The binder covered a mostly helical patch on a PAS domain-containing protein from Rhodospirillales. Exposed nonpolar side chains lay there among acidic ones, bordered by loops and strands. The binder was an 85-residue minibinder that met this surface with its first two helices.

Target sequence: MRRIKLSEVEEKNPINTMAEHFFRLPRVTCSLAPLWSGFDPMEVPNVLEWMVVLERRDTTLEGHFVRLMGESVKNLFGANLTGKALSESLSDADLEQRWQDLNAVAEARQPSFHISKVPLKQREFVTIYRGCFPFCDEKGDIVRLVIVAAPAGDVSVAQARITD

Starting binder sequence: MLSEEEFSKALYALARELVFLLIVNGYPDPDSSVKKLIKSVKNGNREEAVKLIKSILKDKGIDPSKFPSDESRKLAKRIIEKASQ

Modelled complex:
């Protein structure tokens, strides 16, 4: 998994769509991150299927709880973690690194972006972008991390392959 | 009663809360219902948006008390009451 800049992401990819929404939101309580109550799913309808919403209760693995996992993300990873803590993701070889990256995003109060490959059926791989977006509560604590995980390039072509 | 602007704002807020509730609870086929609702609200198709909200609330058995804002609870209740005629 390699860190990338947002400028490396195609304009119409769900990662860029989410980033545009994120950066338009006001910074009221937390100067670098928007309020969770300001997130507006009405503005990003085509991102919702690619989202994972984590509730952040503390810095531990057990303190990161999956509240929402979009259908395309479920199909992409072949798993449904909704209602579970990240510590319950036993099959994830990169879980420690992802956890460290989540904590880094929360500390920086700025999104981060990565590129990686995920295995598909029959020895195929799909290249994906991952964006992690921090949101704060009224106290200024980072309480939500929204992950968007979507195929690089033409999302509709890749989505057809993963739902096959 | 409510002005057109006030009604449009209340309808948007209710739709936002409903869309979020549908996604959080993982309802089957939320994507097509969600996209249709969002499109109707954003295009100003109030009558269609109200019909979609009413249908979703009925089909999913969603009680208006589940909406976090008073304005959304009131509007959802009115929409359901109109459907019972």
């Amino acid at each position: 998994m390699r860190r990338i800049k947002l400028s490396e992401v195609e304009e119409k990819n769900p990662i860029n769509t989410m980033a545009e929404h994120f950066f338009r939101l006001p910074r009221v309580t937390c100067s670098l991150a928007p309020l969770w109550s300001g997130f507006d799913p009405m503005e990003v309808p085509n991102v919702l299927e690619w989202m994972v919403v984590l509730e952040r209760r503390d810095t531990t693995l057990e303190g990161h709880f999956v509240r929402l996992m979009g259908e395309s993300v479920k199909n992409l990873f072949g798993a449904n973690l909704t209602g579970k803590a990240l510590s319950e993701s036993l099959s994830d070889a990169d879980l420690e690194q992802r956890w460290q990256d989540l904590n880094a995003v929360a500390e920086a109060r700025q999104p981060s972006f990565h590129i990686s490959k995920v295995p598909l059926k029959q020895r195929e791989f799909v290249t994906i972008y991952r964006g992690c977006f921090p949101f704060c509560d009224e106290k200024g604590d980072i309480v939500r991390l929204v992950i968007v995980a979507a195929p690089a390039g033409d999302v509709s072509v890749a989505q057809a392959r993963i739902t096959d | 009663m409510l002005s057109e602007e006030e009604f449009s704002k209340a309808l948007y807020a209710l739709a936002r809360e409903l869309v979020f509730l549908l996604i959080v609870n993982g309802y089957p086929d939320p994507d097509s219902s969600v996209k249709k609702l969002i499109k109707s609200v954003k295009n100003g198709n109030r009558e269609e948006a109200v019909k979609l909200i009413k249908s979703i609330l009925k089909d999913k058995g969603i009680d208006p008390s589940k909406f976090p804002s008073d304005e959304s609870r009131k509007l959802a209740k009115r929409i359901i009451e109109k459907a019972s005629q």

All structures were computed, and every binding outcome was inferred from them without any measurement.

## Variant 1: I38T

The I38T variant's predicted engagement with the target faded. Ile38, in the binder's second helix, had rested against target Met42 and Pro45. With threonine, the complex could not be modelled reliably. A smaller, more polar side chain probably covered this nonpolar spot less well.

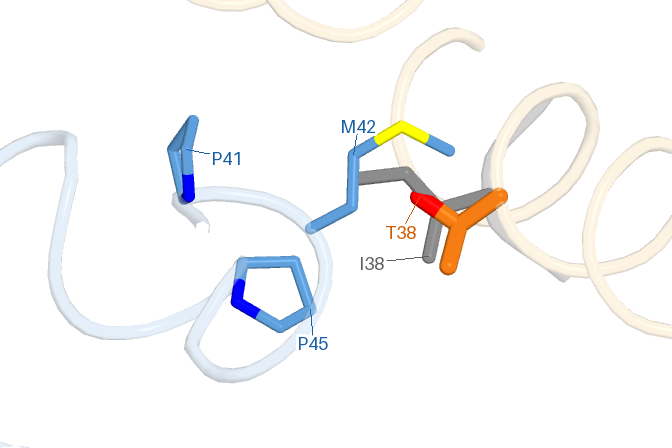
I38T near target Pro41, Met42 and Pro45, with the old side chain gray, the new one orange and target residues blue. Dashes in these pictures mark polar contacts in a single prediction; the text follows the consensus of the predictions, so the two can differ.

## Variant 2: A15F

A15F greatly weakened predicted binding. Ala15, in the binder's first helix, had touched target Met42, and the variant had no dependable placement. The likely cause was crowding, since a gap suited to a methyl group seldom takes an aromatic ring.

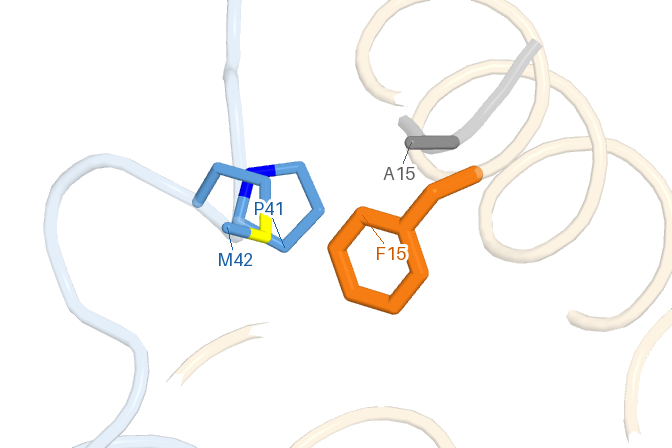
A15F beside target Pro41 and Met42.

## Variant 3: I38L

Against the running best, the I38L variant lost heavily on predicted affinity. Its docking was too uncertain to show whether leucine still reached target Met42 and Pro45. Leucine matches isoleucine in size and hydrophobicity but branches farther from the backbone, so shape apparently mattered here.

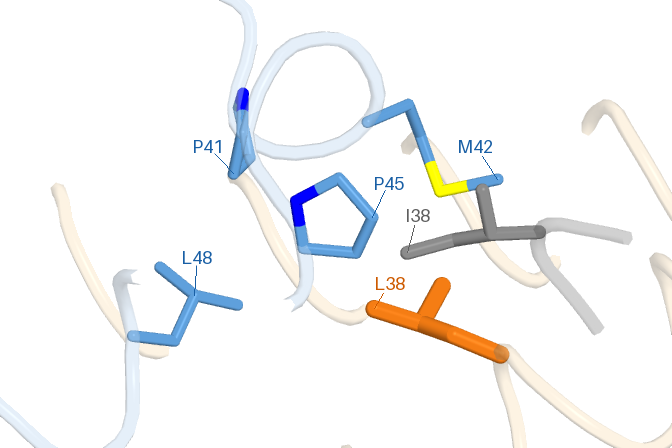
I38L with target Pro41, Met42, Pro45 and Leu48.

## Variant 4: I23Y

Once I23Y was made, the binder was expected to grip the target about as tightly as the running best did. Ile23, in the first helix, had lain against target Leu48 and Leu68, whereas tyrosine met only Leu48. The ring seemed to be tolerated without adding anything, and isoleucine stayed.

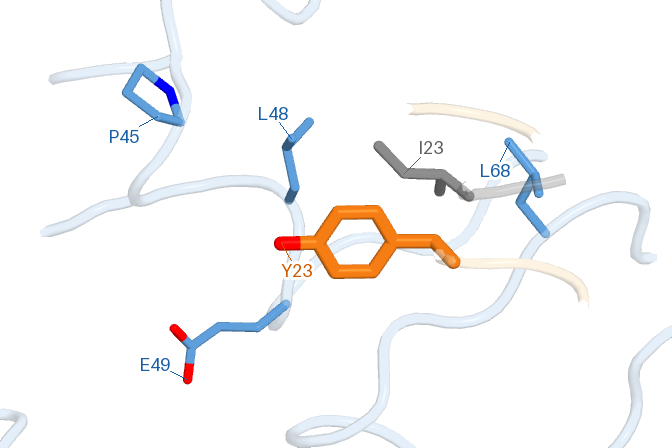
I23Y among target Pro45, Leu48, Glu49 and Leu68.

## Variant 5: Y12G

The Y12G variant's modelled engagement fell sharply. Tyr12, in the binder's first helix, had hydrogen-bonded to target Asp40 and Glu43 while leaning on Asp40 and Met42. No trustworthy arrangement emerged with glycine, which has no side chain for either role and also tends to destabilize helices.

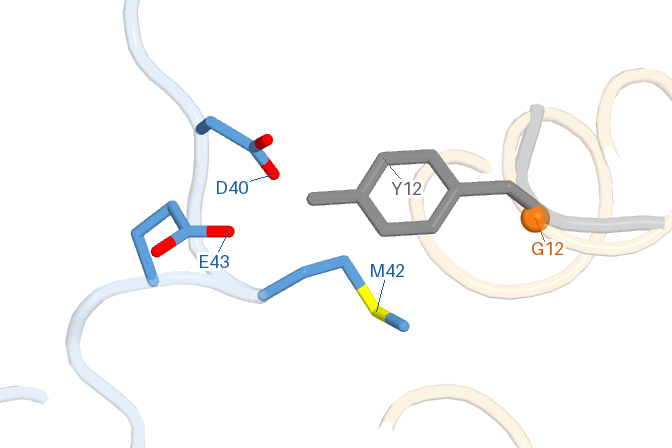
Y12G laid onto the earlier design's pose, with target Asp40, Met42 and Glu43.

## Variant 6: V19P

V19P left computed binding much weaker. Val19 had sat against target Pro41, and the variant's position on the target was uncertain. Proline cannot donate a backbone hydrogen bond, so it may have distorted the binder's first helix amid its contact residues.

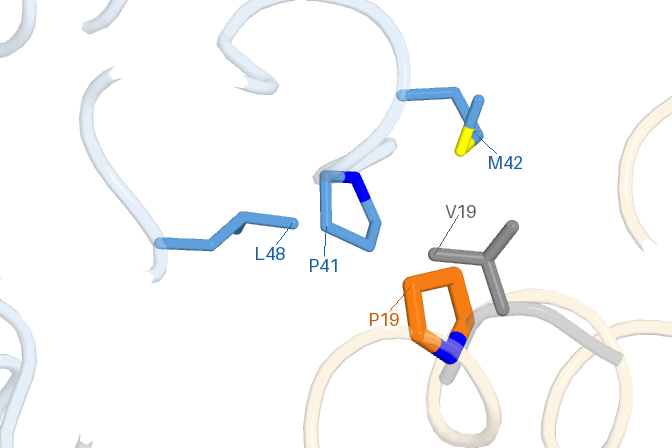
V19P near target Pro41, Met42 and Leu48.

## Variant 7: R16M

On predicted affinity, the R16M variant finished far behind the running best. Arg16, in the first helix, had formed a salt bridge with target Asp40, hydrogen-bonded to the backbone of Ser37 and Phe39, and lain along Pro41 and Met42. The variant yielded no reliable complex. Methionine is also long and flexible, but it lacks the charge and hydrogen-bond donors that this site probably needed.

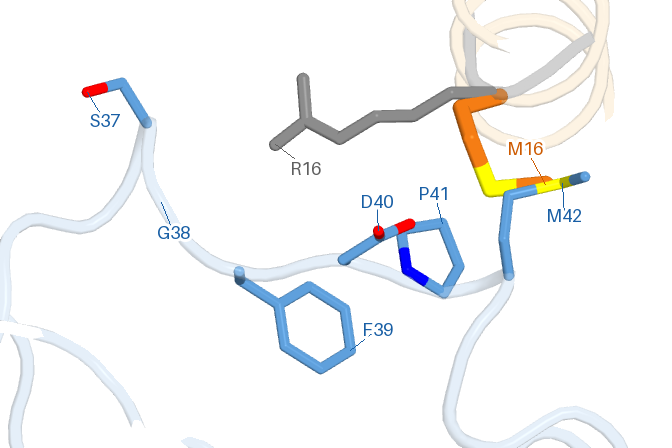
R16M laid onto the earlier design's pose, with the target stretch from Ser37 to Met42.

## Variant 8: Y12F

With Y12F, the binder was predicted to hold the target far more loosely than the running best did. Phenylalanine kept the ring but lacked the hydroxyl that had bonded to target Asp40 and Glu43, and the docking became unreliable. This suggested that the ring alone was not enough.

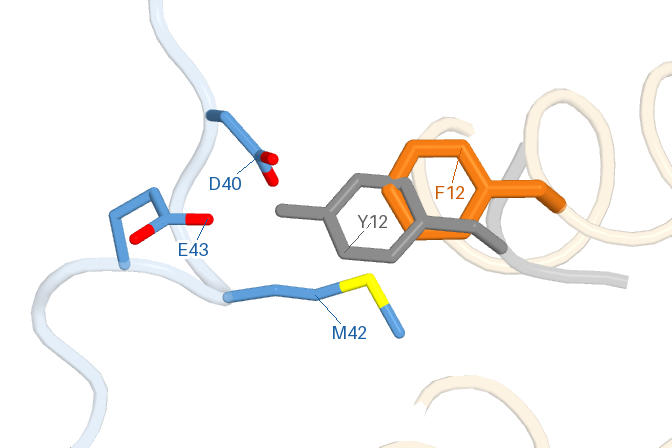
Y12F beside target Asp40, Met42 and Glu43.

## Variant 9: I23W

The I23W variant's engagement was predicted to weaken. The binder's Ile23 had fitted against target Leu48 and Leu68, but tryptophan gave no convincing placement. Since tyrosine had been tolerated, the larger double ring may have exceeded the available room.

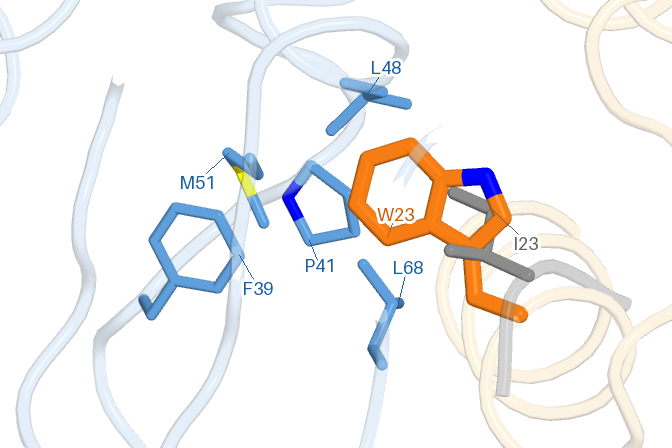
I23W laid onto the earlier design's pose, with target Phe39, Pro41, Leu48, Met51 and Leu68.

## Variant 10: V34Y

V34Y severely weakened modelled binding. Val34, in the second helix, had only grazed target Leu48, and the variant could not be placed with confidence. So faint a contact did not explain the loss, though tyrosine may have crowded the interface or the binder's own helices.

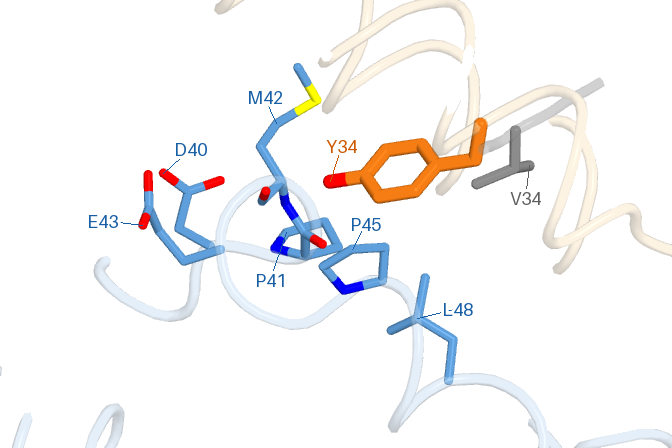
V34Y laid onto the earlier design's pose, near target Pro41, Met42, Pro45 and Leu48.

## Variant 11: D31Q

Against the running best, the D31Q variant won on predicted affinity. Asp31, in the binder's second helix, had held a negative charge close to target Glu49. Neutral glutamine instead settled against target Glu49 and Glu71. Relief of repulsion probably helped, perhaps along with the new packing. D31Q was carried forward into the running best.

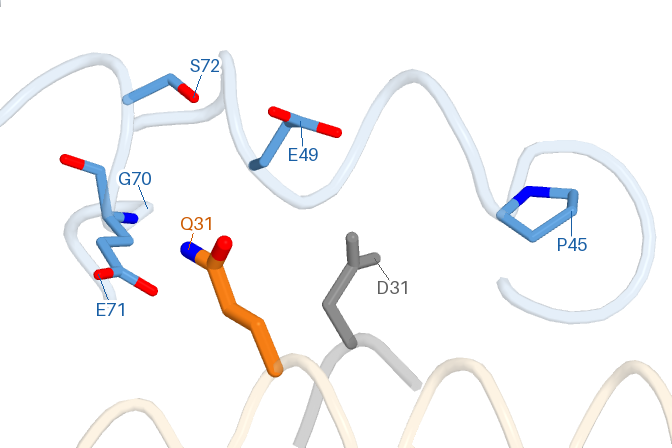
D31Q with target Pro45, Glu49, Gly70, Glu71 and Ser72.

## Variant 12: Y12F

Once Y12F was made in the Gln31 design, the expected grip was far looser than that of the running best. Tyr12 had still bonded to target Asp40 and Glu43 and touched Met42, and phenylalanine again left the complex uncertain. The hydroxyl appeared to matter in both backgrounds.

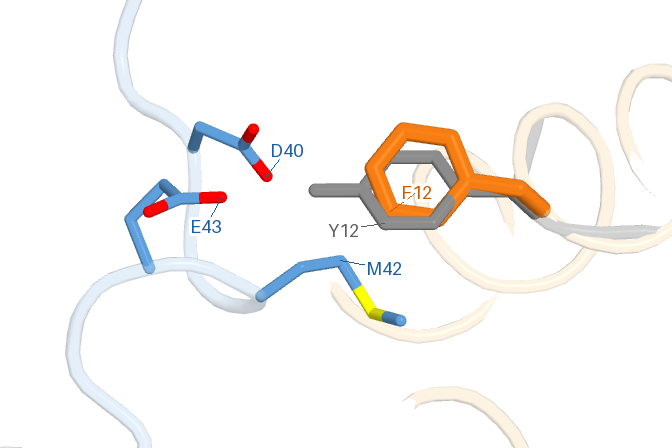
Y12F laid onto the earlier design's pose, with target Asp40, Met42 and Glu43.

## Variant 13: V19Y

The V19Y variant's computed engagement dropped steeply. The binder's Val19 had nestled against target Pro41, whereas tyrosine produced no credible docking. Together with the proline result, this suggested that the position needed a compact side chain on an intact helix.

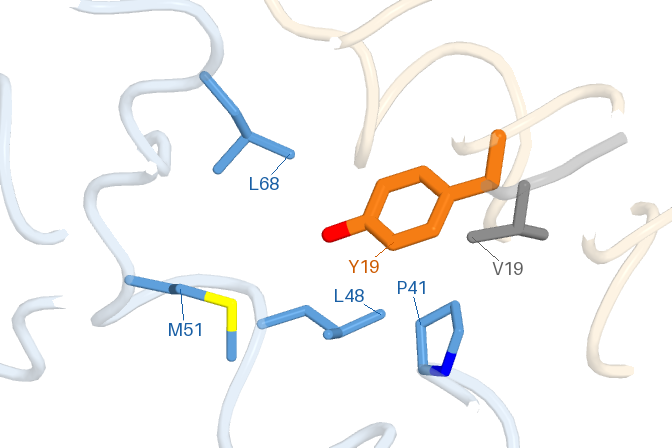
V19Y among target Pro41, Leu48, Met51 and Leu68.

## Variant 14: K35P

K35P greatly reduced predicted binding. Lys35, in the second helix, had formed a salt bridge with target Glu49, while proline made no consistent contact. The binder also lost hydrogen bonds from Tyr12 to target Asp40 and from Arg16 to the backbone of target Ser37 and Phe39. These distant losses suggested that proline had shifted how the binder sat.

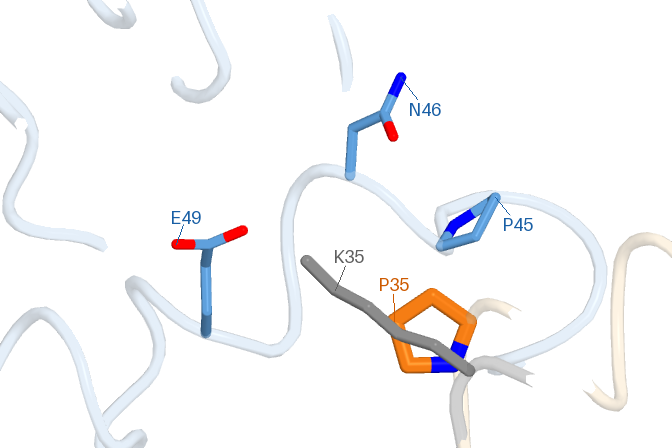
K35P near target Pro45, Asn46 and Glu49.

## Variant 15: K35Q

The K35Q variant trailed the running best on predicted affinity. It traded the salt bridge to target Glu49 for a hydrogen bond to target Asn46. Binder Tyr12 also lost its bond to target Glu43, and binder Gln31 its contact with target Glu71. Glutamine suits a helix and cost less than proline, but apparently could not stand in for the positive charge.

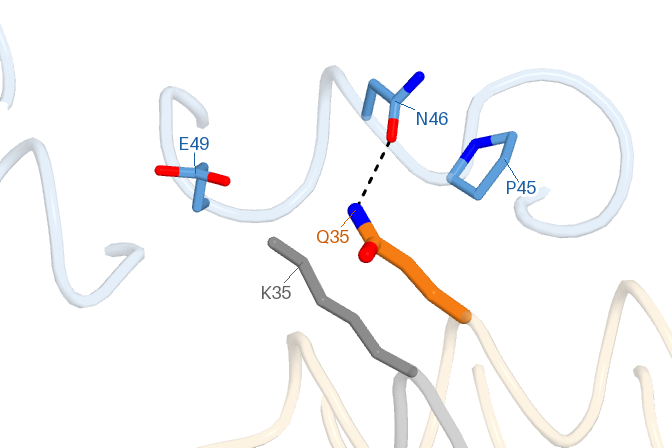
K35Q beside target Pro45, Asn46 and Glu49.

## Variant 16: V24D

Once V24D was made, the binder was predicted to grip the target far more tightly than the running best did. Val24, in the first helix, had merely brushed target Trp36, Arg67 and Arg144. Aspartate formed salt bridges with both arginines, lay against Trp36 and hydrogen-bonded to it, while its backbone bonded to Arg67. Binder Ile23 also picked up contact with target Leu48. The carboxylate seemed to complement a positive site that valine had left unused, and V24D joined D31Q in the running best.

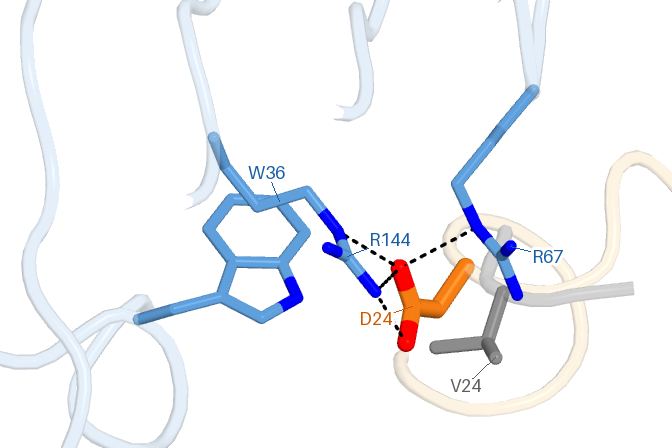
V24D with target Trp36, Arg67 and Arg144.

## Variant 17: D24M

The D24M variant's predicted engagement faded drastically. The salt bridges and hydrogen bonds of Asp24 gave way to glancing contact with target Trp36, Arg67 and Arg144, and binder Phe20 lost touch with target Ser37. Methionine, like valine, is nonpolar, which pointed to charge and hydrogen bonding as the source of aspartate's advantage. Asp24 stayed.

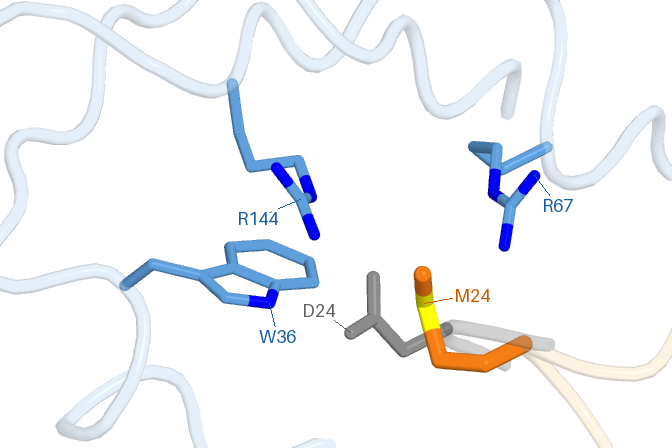
D24M beside target Trp36, Arg67 and Arg144.

## What the predictions favored

The best design overall carried D31Q and V24D. It was predicted to bind far better than the start, with a confidently modelled interface.

Final binder sequence: MLSEEEFSKALYALARELVFLLIDNGYPDPQSSVKKLIKSVKNGNREEAVKLIKSILKDKGIDPSKFPSDESRKLAKRIIEKASQ

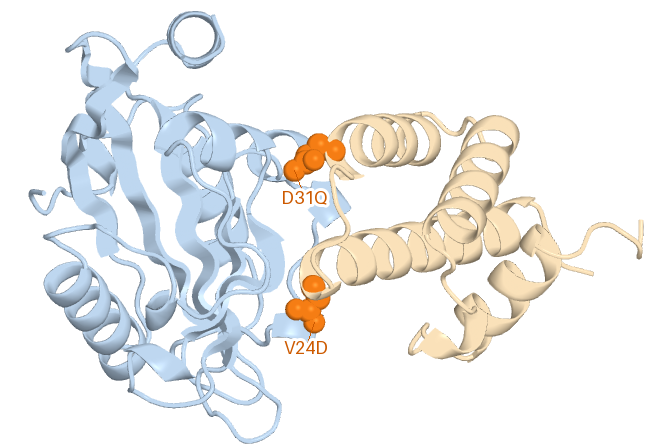
The final complex, with the target pale blue, the binder pale orange and side chains that differ from the start as orange spheres.

The predictions favored closely fitted nonpolar side chains over target Pro41, Met42 and Pro45: a small Ala15, a compact Val19 and, at binder position 38, isoleucine over leucine or threonine. Beside them, binder Ile23 covered target Leu48 and Leu68, and its position accepted tyrosine but not tryptophan. Binder Phe20 lay on target Trp36 and Phe39, and binder Val41 on target Met42, though neither was varied.

Around that center, the predictions favored complementary polar groups. The target's acidic residues suited the hydroxyl of binder Tyr12 at Glu43, the positive Arg16 at Asp40, and the positive Lys35 at Glu49, where neutral Gln31 also did better than aspartate. Binder Lys42 paired with target Glu43 but went untested. The basic site formed by target Arg67 and Arg144, beside Trp36, favored an acid at binder position 24, the largest predicted gain.

The changes to avoid, by these predictions, were large rings at binder positions 15, 19 and 34, proline or glycine at the helical contacts tried, and the loss of a paired charge or of the Tyr12 hydroxyl. An acid facing target Glu49 was also disfavored, and a similar like-charge pairing, between binder Asp29 and target Glu71, remained untested in the final design.